# Antibody side-chain swaps against a Clostridium perfringens head-tail connector protein

This site poses a problem of mixed chemistry. Its helices present aliphatic and aromatic side chains beside small polar ones, while lysines, arginines and aspartates are scattered over both helices and loops. A binder has to cover the nonpolar surface while accommodating the charges and hydrogen-bonding groups around it.

The target is a head-tail connector protein from Clostridium perfringens, possibly a single domain of it: MKDLNIEFVKQYLKVDFPDDDLLIDTIIKGTKSYIISYTGLKKDEVDKIEELKFAALLLIEQMYSNRSALVETDKINFALTTILDMHARNNL

The starting binder is an antibody Fv: VH: EVQLVESGPSLVKPSQTLSLTCSVTGDSITSGFWNWIRKFPGNKLEFMGYIIIFGRTFYKPSLKSRISITRDTSKNQYFLQLNSVTAEDTATYYCARMPSITEEGFLGMTYWGQGTSVTVSS VL: DIQMTQTTSSLSASLGDGITISCRASQDIDGFLNWYQQKPDGTVKLLIYYTSRLASGVPSRFSGSGSGTDYSLTISNLEQEDIATYFCQQSDDLPYTFGGGTKLEIK

In silico complex, binder last:
Amino acid sequence: MKDLNIEFVKQYLKVDFPDDDLLIDTIIKGTKSYIISYTGLKKDEVDKIEELKFAALLLIEQMYSNRSALVETDKINFALTTILDMHARNNL
Amino acid sequence: EVQLVESGPSLVKPSQTLSLTCSVTGDSITSGFWNWIRKFPGNKLEFMGYIIIFGRTFYKPSLKSRISITRDTSKNQYFLQLNSVTAEDTATYYCARMPSITEEGFLGMTYWGQGTSVTVSS
Amino acid sequence: DIQMTQTTSSLSASLGDGITISCRASQDIDGFLNWYQQKPDGTVKLLIYYTSRLASGVPSRFSGSGSGTDYSLTISNLEQEDIATYFCQQSDDLPYTFGGGTKLEIK
């Protein structure tokens, strides 16, 4: 996850203009924090799990594509939560 | 508007279990992170842990052996149990919500209860 | 755990003044720093999240800044209602941790 910079993410999103840079940066930072909180993994644990980078990209794409308040896609959400749940800390 | 209210005993004897309830009104327990936080005498705040809507919890490691956070969505409540209390667990206990990533104020705890004071004494 | 330090435990200032409250983290927290206000009656309110973003309903005389390990809350044009204790809190890594608080009194 430490390699998720705005230039890489803009390439992934196919965004080649600067108008949304502040929004995209906000989404990147929020996604990193969300994955830590959702999984209960520490930051260094998250950074070691490559699959969580793909989960981050899925969430970033969903947040950017659905930047309105109505964000409901079951396939992307299911894939995201499946990856997150595979790596989440088990406290019962 | 979402409102959180803590309830439970104000006095608990050492070695017993402290049990608190957070009642949520104005909306259902939904996405987001539903926290327990306490404030010790001397104004020190301690994050204790949270539960998410799917039931997963995170506990501060120093409390992990004694803490349990659960929920009852049908009653719109979530709960704290803290086992084997000592005088050092005397504090004001707060429930607080951190919103989901899709909501305004994500990254901060936007809704707090009023707090409930708990004394651990013989 | 990330240690959060507020070296000033209390401040006195006059109505209409500006003040700055400092907060330091034991490691880089990448801007994941929040500020809370606790009024004398015990109520707690989020003021600032992610370094500088005002929470809903917070007056613009409150502002936040900082980066890395060093962060600040600035309150301009102090009003009587600003009498409170102010806490910083990091959300960069679990467990979340709070600073020791800074109590503001108005002369």
């Amino acid at each position: 996850m430490k390699d998720l910079n705005i230039e890489f993410v803009k390439q992934y999103l196919k965004v080649d203009f600067p108008d949304d840079d502040l929004l995209i940066d906000t989404i990147i930072k929020g996604t990193k924090s969300y994955i830590i909180s959702y999984t209960g993994l520490k930051k260094d644990e998250v950074d070691k799990i490559e699959e969580l980078k793909f989960a981050a990209l899925l969430l970033i794409e969903q947040m950017y594509s659905n930047r309105s308040a109505l964000v409901e896609t079951d396939k992307i959400n299911f894939a995201l939560t499946t990856i997150l749940d595979m790596h989440a800390r088990n406290n019962l | 508007e979402v409102q959180l209210v803590e309830s439970g005993p104000s006095l608990v004897k050492p070695s017993q279990t402290l049990s608190l309830t957070c009642s949520v009104t104005g909306d259902s327990i939904t996405s987001g992170f539903w926290n327990w936080i306490r404030k010790f005498p001397g104004n020190k705040l301690e994050f204790m842990g949270y539960i998410i809507i799917f039931g997963r919890t995170f506990y501060k490691p120093s409390l992990k052996s004694r803490i349990s956070i659960t929920r009852d969505t049908s009653k719109n409540q979530y709960f704290l149990q803290l086992n084997s209390v000592t005088a050092e667990d005397t504090a004001t206990y707060y429930c607080a919500r951190m919103p989901s990533i899709t909501e305004e104020g994500f990254l901060g705890m936007t809704y707090w209860g009023q707090g409930t004071s708990v004394t651990v004494s013989s | 755990d990330i240690q959060m330090t507020q070296t000033t435990s209390s401040l006195s200032a006059s109505l209409g003044d500006g003040i700055t409250i400092s907060c330091r983290a034991s490691q880089d927290i990448d801007g994941f720093l929040n500020w809370y206000q606790q009024k004398p009656d015990g109520t707690v309110k989020l003021l600032i999240y992610y370094t500088s973003r005002l929470a809903s309903g917070v007056p613009s005389r409150f502002s936040g800044s900082g980066s890395g390990t060093d962060y600040s809350l600035t309150i301009s044009n102090l009003e009587q209602e600003d009498i409170a204790t102010y806490f910083c809190q990091q959300s960069d890594d679990l467990p979340y941790t709070f600073g020791g608080g800074t109590k503001l009194e108005i002369k």

All structures and binding effects described here are computed, and none has been measured. Heavy- and light-chain residues carry the prefixes H: and L:, and target residues have no prefix. Numbering runs sequentially along each chain and follows no antibody scheme. Each design is made from the running best and compared with it, and its swaps are kept only if it improves on it.

## H:F58Y

H:F58Y is predicted to be harmless but brings no gain. This CDR-H2 ring rests against G40 with or without the added hydroxyl, which finds no steady partner. Nearby, H:I53 comes into contact with Y38, and H:R56 loses its hydrogen bond to the Y38 backbone. The starting design remains the running best.

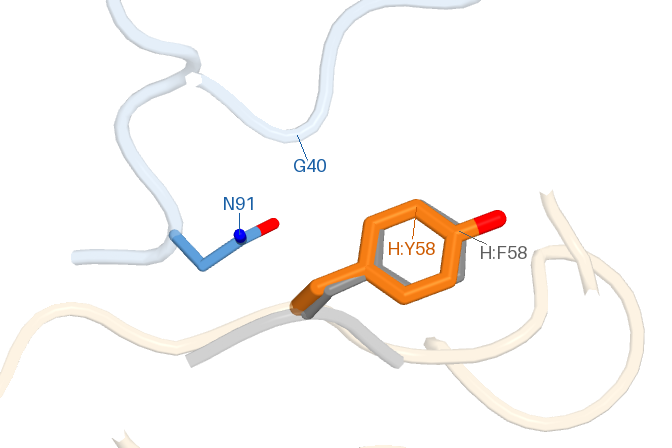
H:F58Y is shown near G40 and N91, with the old side chain gray, the new one orange and target residues blue. Here and below, any dashes link polar atoms that lie close in one sampled model; the text follows the consensus of the predictions, so the two can differ.

## H:I52L/H:R56T/L:F32I

With H:I52L/H:R56T/L:F32I, computed binding goes down. In CDR-H2, H:L52 still lies against Y38. H:R56, however, forms a salt bridge with D85, hydrogen-bonds to the Y38 backbone and touches A88, whereas the short, neutral threonine only grazes Y38. In CDR-L1, isoleucine trades the ring's packing on K29 for glancing contact with K29 and S33, although L:Y50 picks up T26. The lost charge and the lost ring are both plausible causes, and this design cannot separate them.

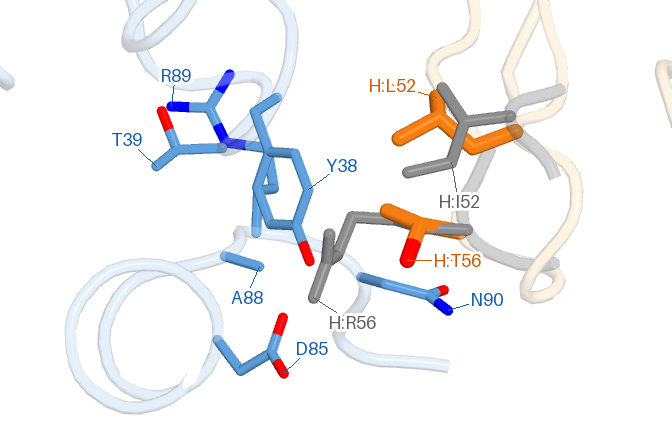
H:R56T and H:I52L are shown with target residues including Y38, D85 and A88.

## H:I52M/H:I101L/L:R53L

H:I52M/H:I101L/L:R53L is predicted to strengthen binding. The flexible H:M52 keeps the contact with Y38, and H:I53 joins it there, while H:R56 loses its hydrogen bond to that residue's backbone. In CDR-H3, H:L101 occupies the same largely nonpolar patch as isoleucine, formed by G30, Y34, L59 and M63, and also reaches T31. In CDR-L2, L:L53 gives up the arginine's hydrogen bond and packing with T26, so these appear dispensable. No single swap can be credited, and all three pass into the new running best.

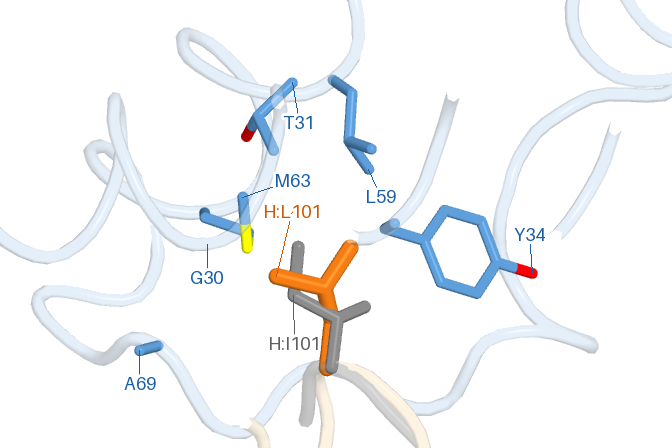
H:I101L is shown among G30, T31, Y34, L59, M63 and A69.

## H:Y50T/H:R56K/L:Y96Q

The modelled interaction gets much weaker with H:Y50T/H:R56K/L:Y96Q, and the complex has no reliable predicted arrangement. In the running best, H:Y50 of CDR-H2 packs against S37 and hydrogen-bonds to its backbone, L:Y96 of CDR-L3 also hydrogen-bonds to S37, and H:R56 lies against Y38. Removing both tyrosines may leave S37 poorly supported, but the lysine could contribute too.

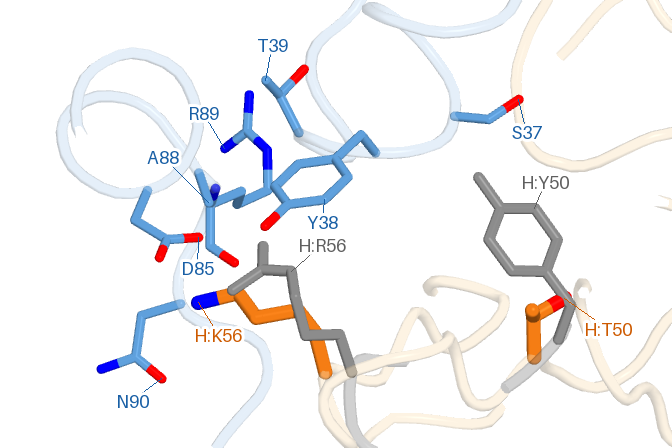
H:R56K and H:Y50T are shown with target residues including S37, Y38 and D85.

## L:D93Q

L:D93Q alone sends computed binding sharply down. The CDR-L3 aspartate forms a salt bridge with K42 and a hydrogen bond to the K43 backbone. Glutamine retains only the packing against K43, and H:L101 also loses T31. A short, negatively charged side chain appears to suit these adjacent lysines far better than a longer, neutral amide.

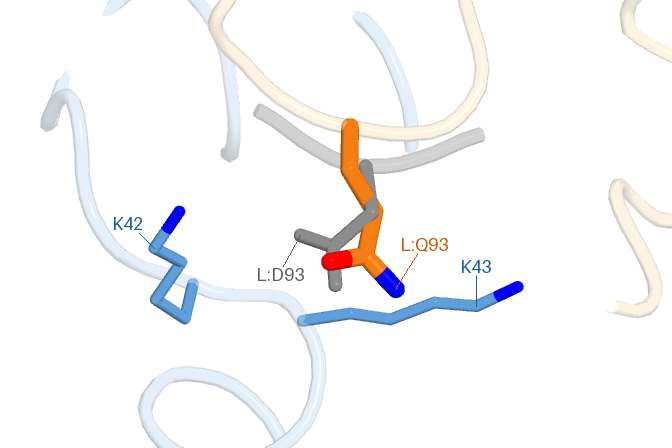
L:D93Q is shown beside K42 and K43.

## H:L101I

The reversion H:L101I leaves computed binding about the same, and leucine stays. Isoleucine still contacts G30, Y34 and M63, though not T31 or L59. The patch seems to accept either branched hydrophobe. This suggests that the earlier gain owes more to H:I52M, L:R53L or their combination than to leucine here.

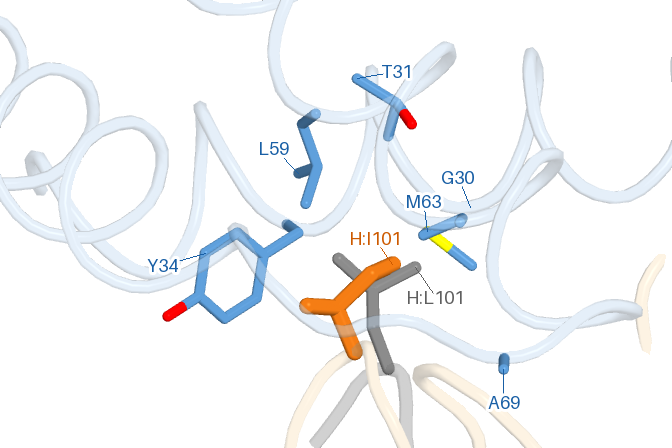
H:L101I is shown with G30, T31, Y34, L59, M63 and A69.

## H:Y50Q

H:Y50Q is predicted to be very harmful. The tyrosine's packing and backbone hydrogen bond at S37 give way to a model with no dependable binding position. Glutamine can donate a hydrogen bond, but it probably lacks the reach and rigidity to place one as tyrosine does.

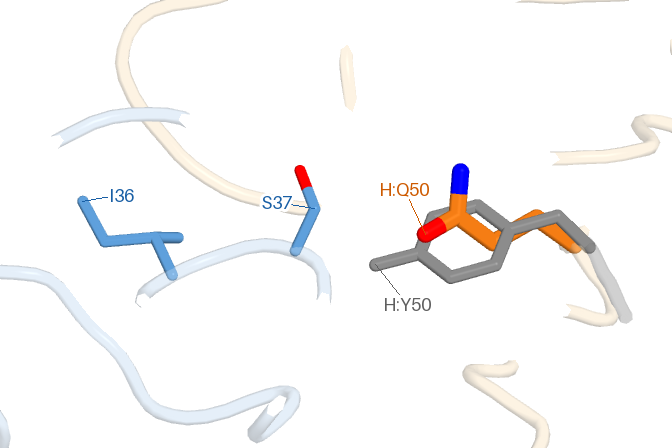
H:Y50Q is overlaid on the earlier design's pose, near I36 and S37.

## L:D93W

L:D93W is predicted to weaken binding greatly. The model no longer settles on a bound arrangement, so the new contacts are unknown. Like glutamine, tryptophan removes the charge that pairs with K42, and its bulk may also fit poorly where aspartate bonds to the K43 backbone.

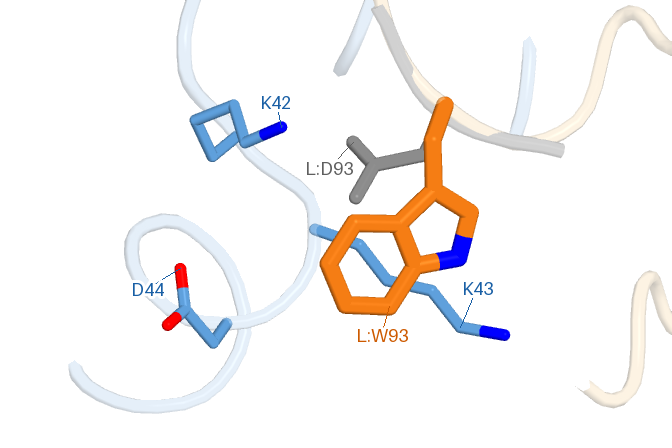
L:D93W is overlaid on the earlier design's pose, beside K42, K43 and D44.

## L:Y96L

The modelled interaction is essentially unchanged by L:Y96L. Leucine loses the hydrogen bond to S37 and makes no persistent target contact, while H:L101 slips away from T31. That hydrogen bond therefore seems to add little, perhaps because it does little more than replace one with water. Without a gain, the running best keeps its tyrosine.

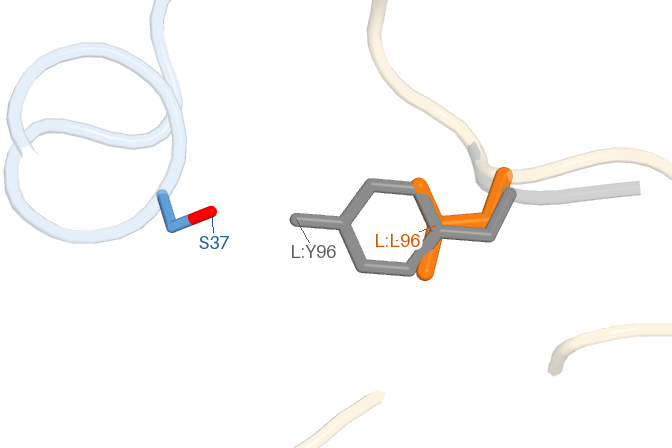
L:Y96L is shown near S37.

## H:L101I/L:F32L/L:L94K

Computed binding falls steeply with H:L101I/L:F32L/L:L94K. H:I101 holds its patch apart from T31, and L:L32 only brushes K29. In CDR-L3, L:L94 packs against I36 and G40 and makes a backbone hydrogen bond to K42; lysine loses these and bonds to S37 instead.

The surroundings shift as well. H:Y50 exchanges its packing and backbone bond at S37 for a different hydrogen bond to that residue, and H:F58 leaves G40. A new salt bridge from L:D30 to K29 and packing of H:F54 on Y38 do not compensate. Since H:L101I is neutral alone, the light-chain swaps are the likelier cause, possibly because lysine puts positive charge at a nonpolar contact close to K42.

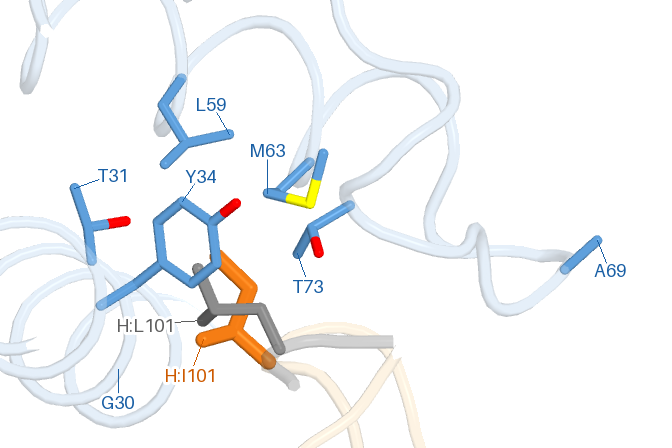
H:L101I is shown with target residues including G30, Y34, L59 and M63.

## H:Y50N/H:F54L/H:S100Q

H:Y50N/H:F54L/H:S100Q makes the modelled interaction far weaker, with no trustworthy placement on the target. Beforehand, H:F54 in CDR-H2 only skims Y38, and H:S100 in CDR-H3 only skims Y34. Given the result with H:Y50Q, losing the tyrosine at S37 could be explanation enough, although the other swaps are not cleared.

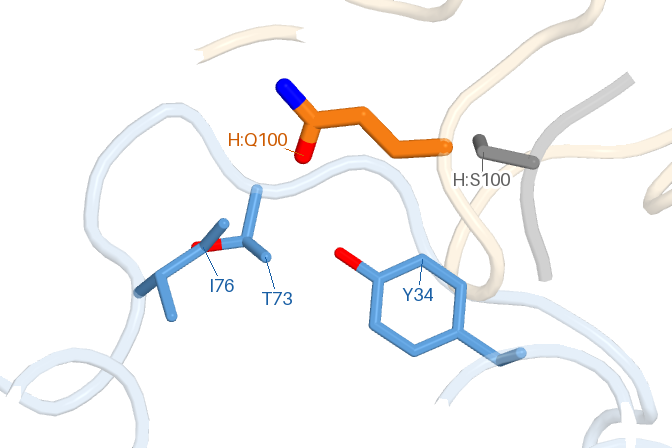
H:S100Q is shown near Y34, T73 and I76.

## H:F106Y/L:D92H/L:L94Y

H:F106Y/L:D92H/L:L94Y is predicted to be severely harmful, and the bound arrangement becomes uncertain. In the running best, H:F106 of CDR-H3 covers T26 and G30, L:D92 of CDR-L3 forms a salt bridge with K43, and L:L94 sits against I36 and G40. Histidine removes a negative charge and both tyrosines add bulk and polarity, so any of these swaps could be responsible.

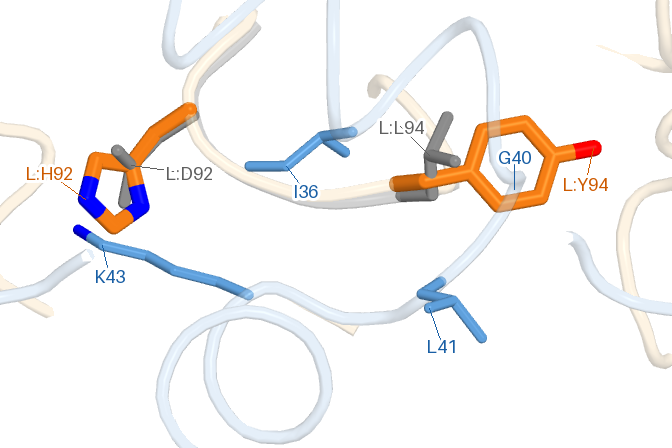
L:L94Y and L:D92H are overlaid on the earlier design's pose, with I36, G40, L41 and K43.

## L:D92I

With L:D92I, computed binding drops substantially. Isoleucine still touches K43 but cannot form the salt bridge. The neighboring L:D93 also loses its salt bridge with K42 and its packing against K43, and H:F58 leaves G40. The two aspartates appear to work together, with L:D92 helping to hold the loop against the lysines.

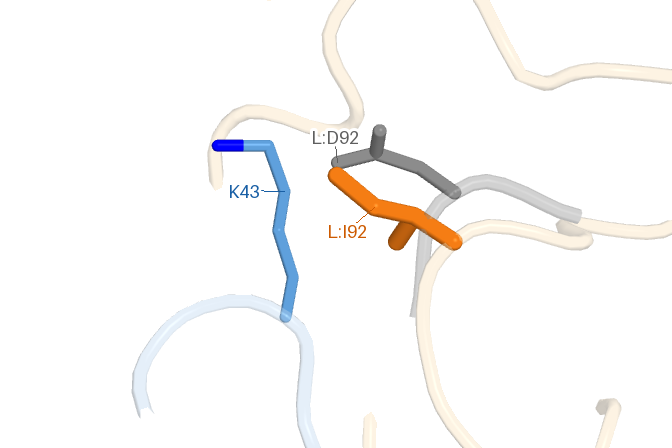
L:D92I is shown beside K43.

## H:S100G

H:S100G is predicted to be helpful and is carried into the new running best. Serine makes only marginal contact with Y34, and glycine makes similarly faint contact with Y34 and T73, so direct contacts do not explain the gain. Glycine may allow CDR-H3 a more favorable backbone shape next to H:L101.

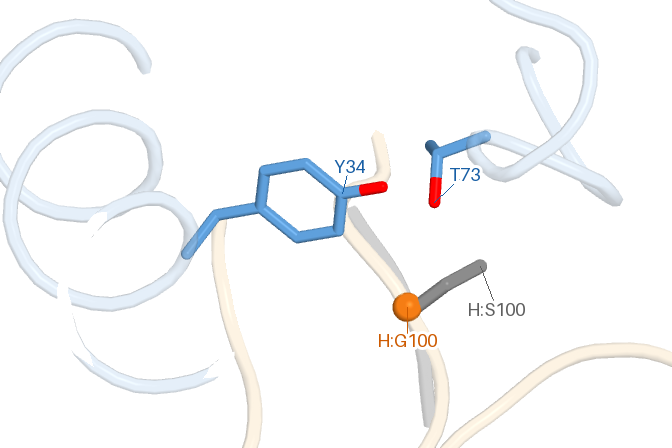
H:S100G is shown near Y34 and T73.

## H:Y50F

H:Y50F is predicted to weaken binding drastically. Phenylalanine keeps the packing against S37 but loses the hydrogen bond to its backbone. CDR-H3 loosens too, with H:L101 leaving T31, H:E103 leaving R67 and H:F106 leaving S33. Only a hydroxyl is removed, which points to this bond as an anchor. Together with H:Y50Q, the result suggests that the position needs both the donor and the ring that places it.

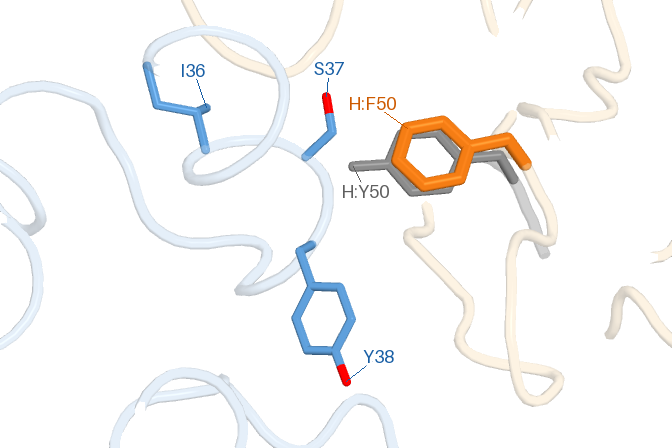
H:Y50F is shown with I36, S37 and Y38.

## H:T102Y

Computed binding goes down with H:T102Y. The CDR-H3 threonine lightly touches M63, L70 and T73, whereas tyrosine hydrogen-bonds to Q62 and packs against M63, V71 and T73. H:F106 also gains T26. However, H:L101 loses G30 and T31, and H:E103 loses R67. The large ring probably makes its contacts at the cost of displacing its neighbors, and threonine is retained.

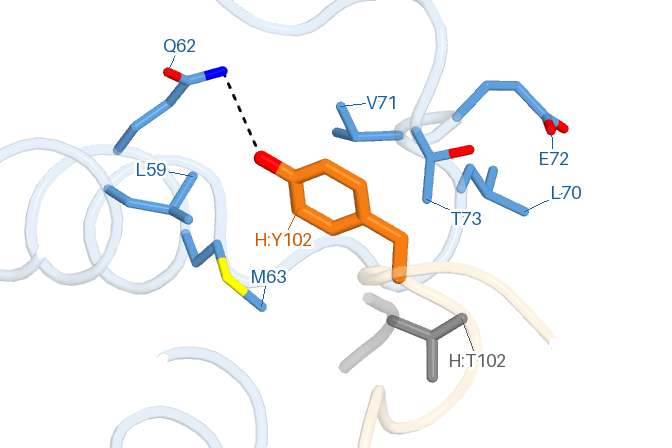
H:T102Y is shown with target residues including Q62, M63, V71 and T73.

## The overall best design

The best design carries H:I52M/H:S100G/H:I101L/L:R53L: VH: EVQLVESGPSLVKPSQTLSLTCSVTGDSITSGFWNWIRKFPGNKLEFMGYIMIFGRTFYKPSLKSRISITRDTSKNQYFLQLNSVTAEDTATYYCARMPGLTEEGFLGMTYWGQGTSVTVSS VL: DIQMTQTTSSLSASLGDGITISCRASQDIDGFLNWYQQKPDGTVKLLIYYTSLLASGVPSRFSGSGSGTDYSLTISNLEQEDIATYFCQQSDDLPYTFGGGTKLEIK

Its predicted binding is far stronger than that of the starting design, and its modelled interface is moderately confident.

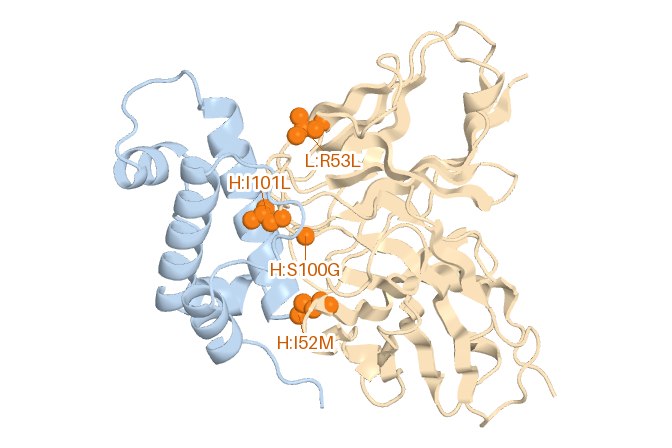
The final complex is shown with the target pale blue, the binder pale orange and the side chains that differ from the start as orange spheres.

## What this target wants from a binder

The predictions most clearly favor tyrosine at H:50, bonding to the S37 backbone, and aspartates at L:92 and L:93, paired with K43 and K42. Every replacement tried at these positions comes with a large computed loss.

Around these anchors, the models favor leucine or isoleucine at H:101 for the patch formed by Y34 and M63, with glycine at H:100 and threonine rather than tyrosine at H:102. Methionine at H:52 against Y38 and leucine at L:53 are supported only as part of a combination. H:R56 near D85, L:F32 on K29 and L:L94 on I36 and G40 appear worth keeping, although none is tested alone. H:58 tolerates phenylalanine or tyrosine, and L:96 tolerates tyrosine or leucine.

The predictions argue against neutralizing the CDR-L3 aspartates, removing the H:Y50 hydroxyl, or adding bulk to CDR-H3 that gains contacts while dislodging existing ones.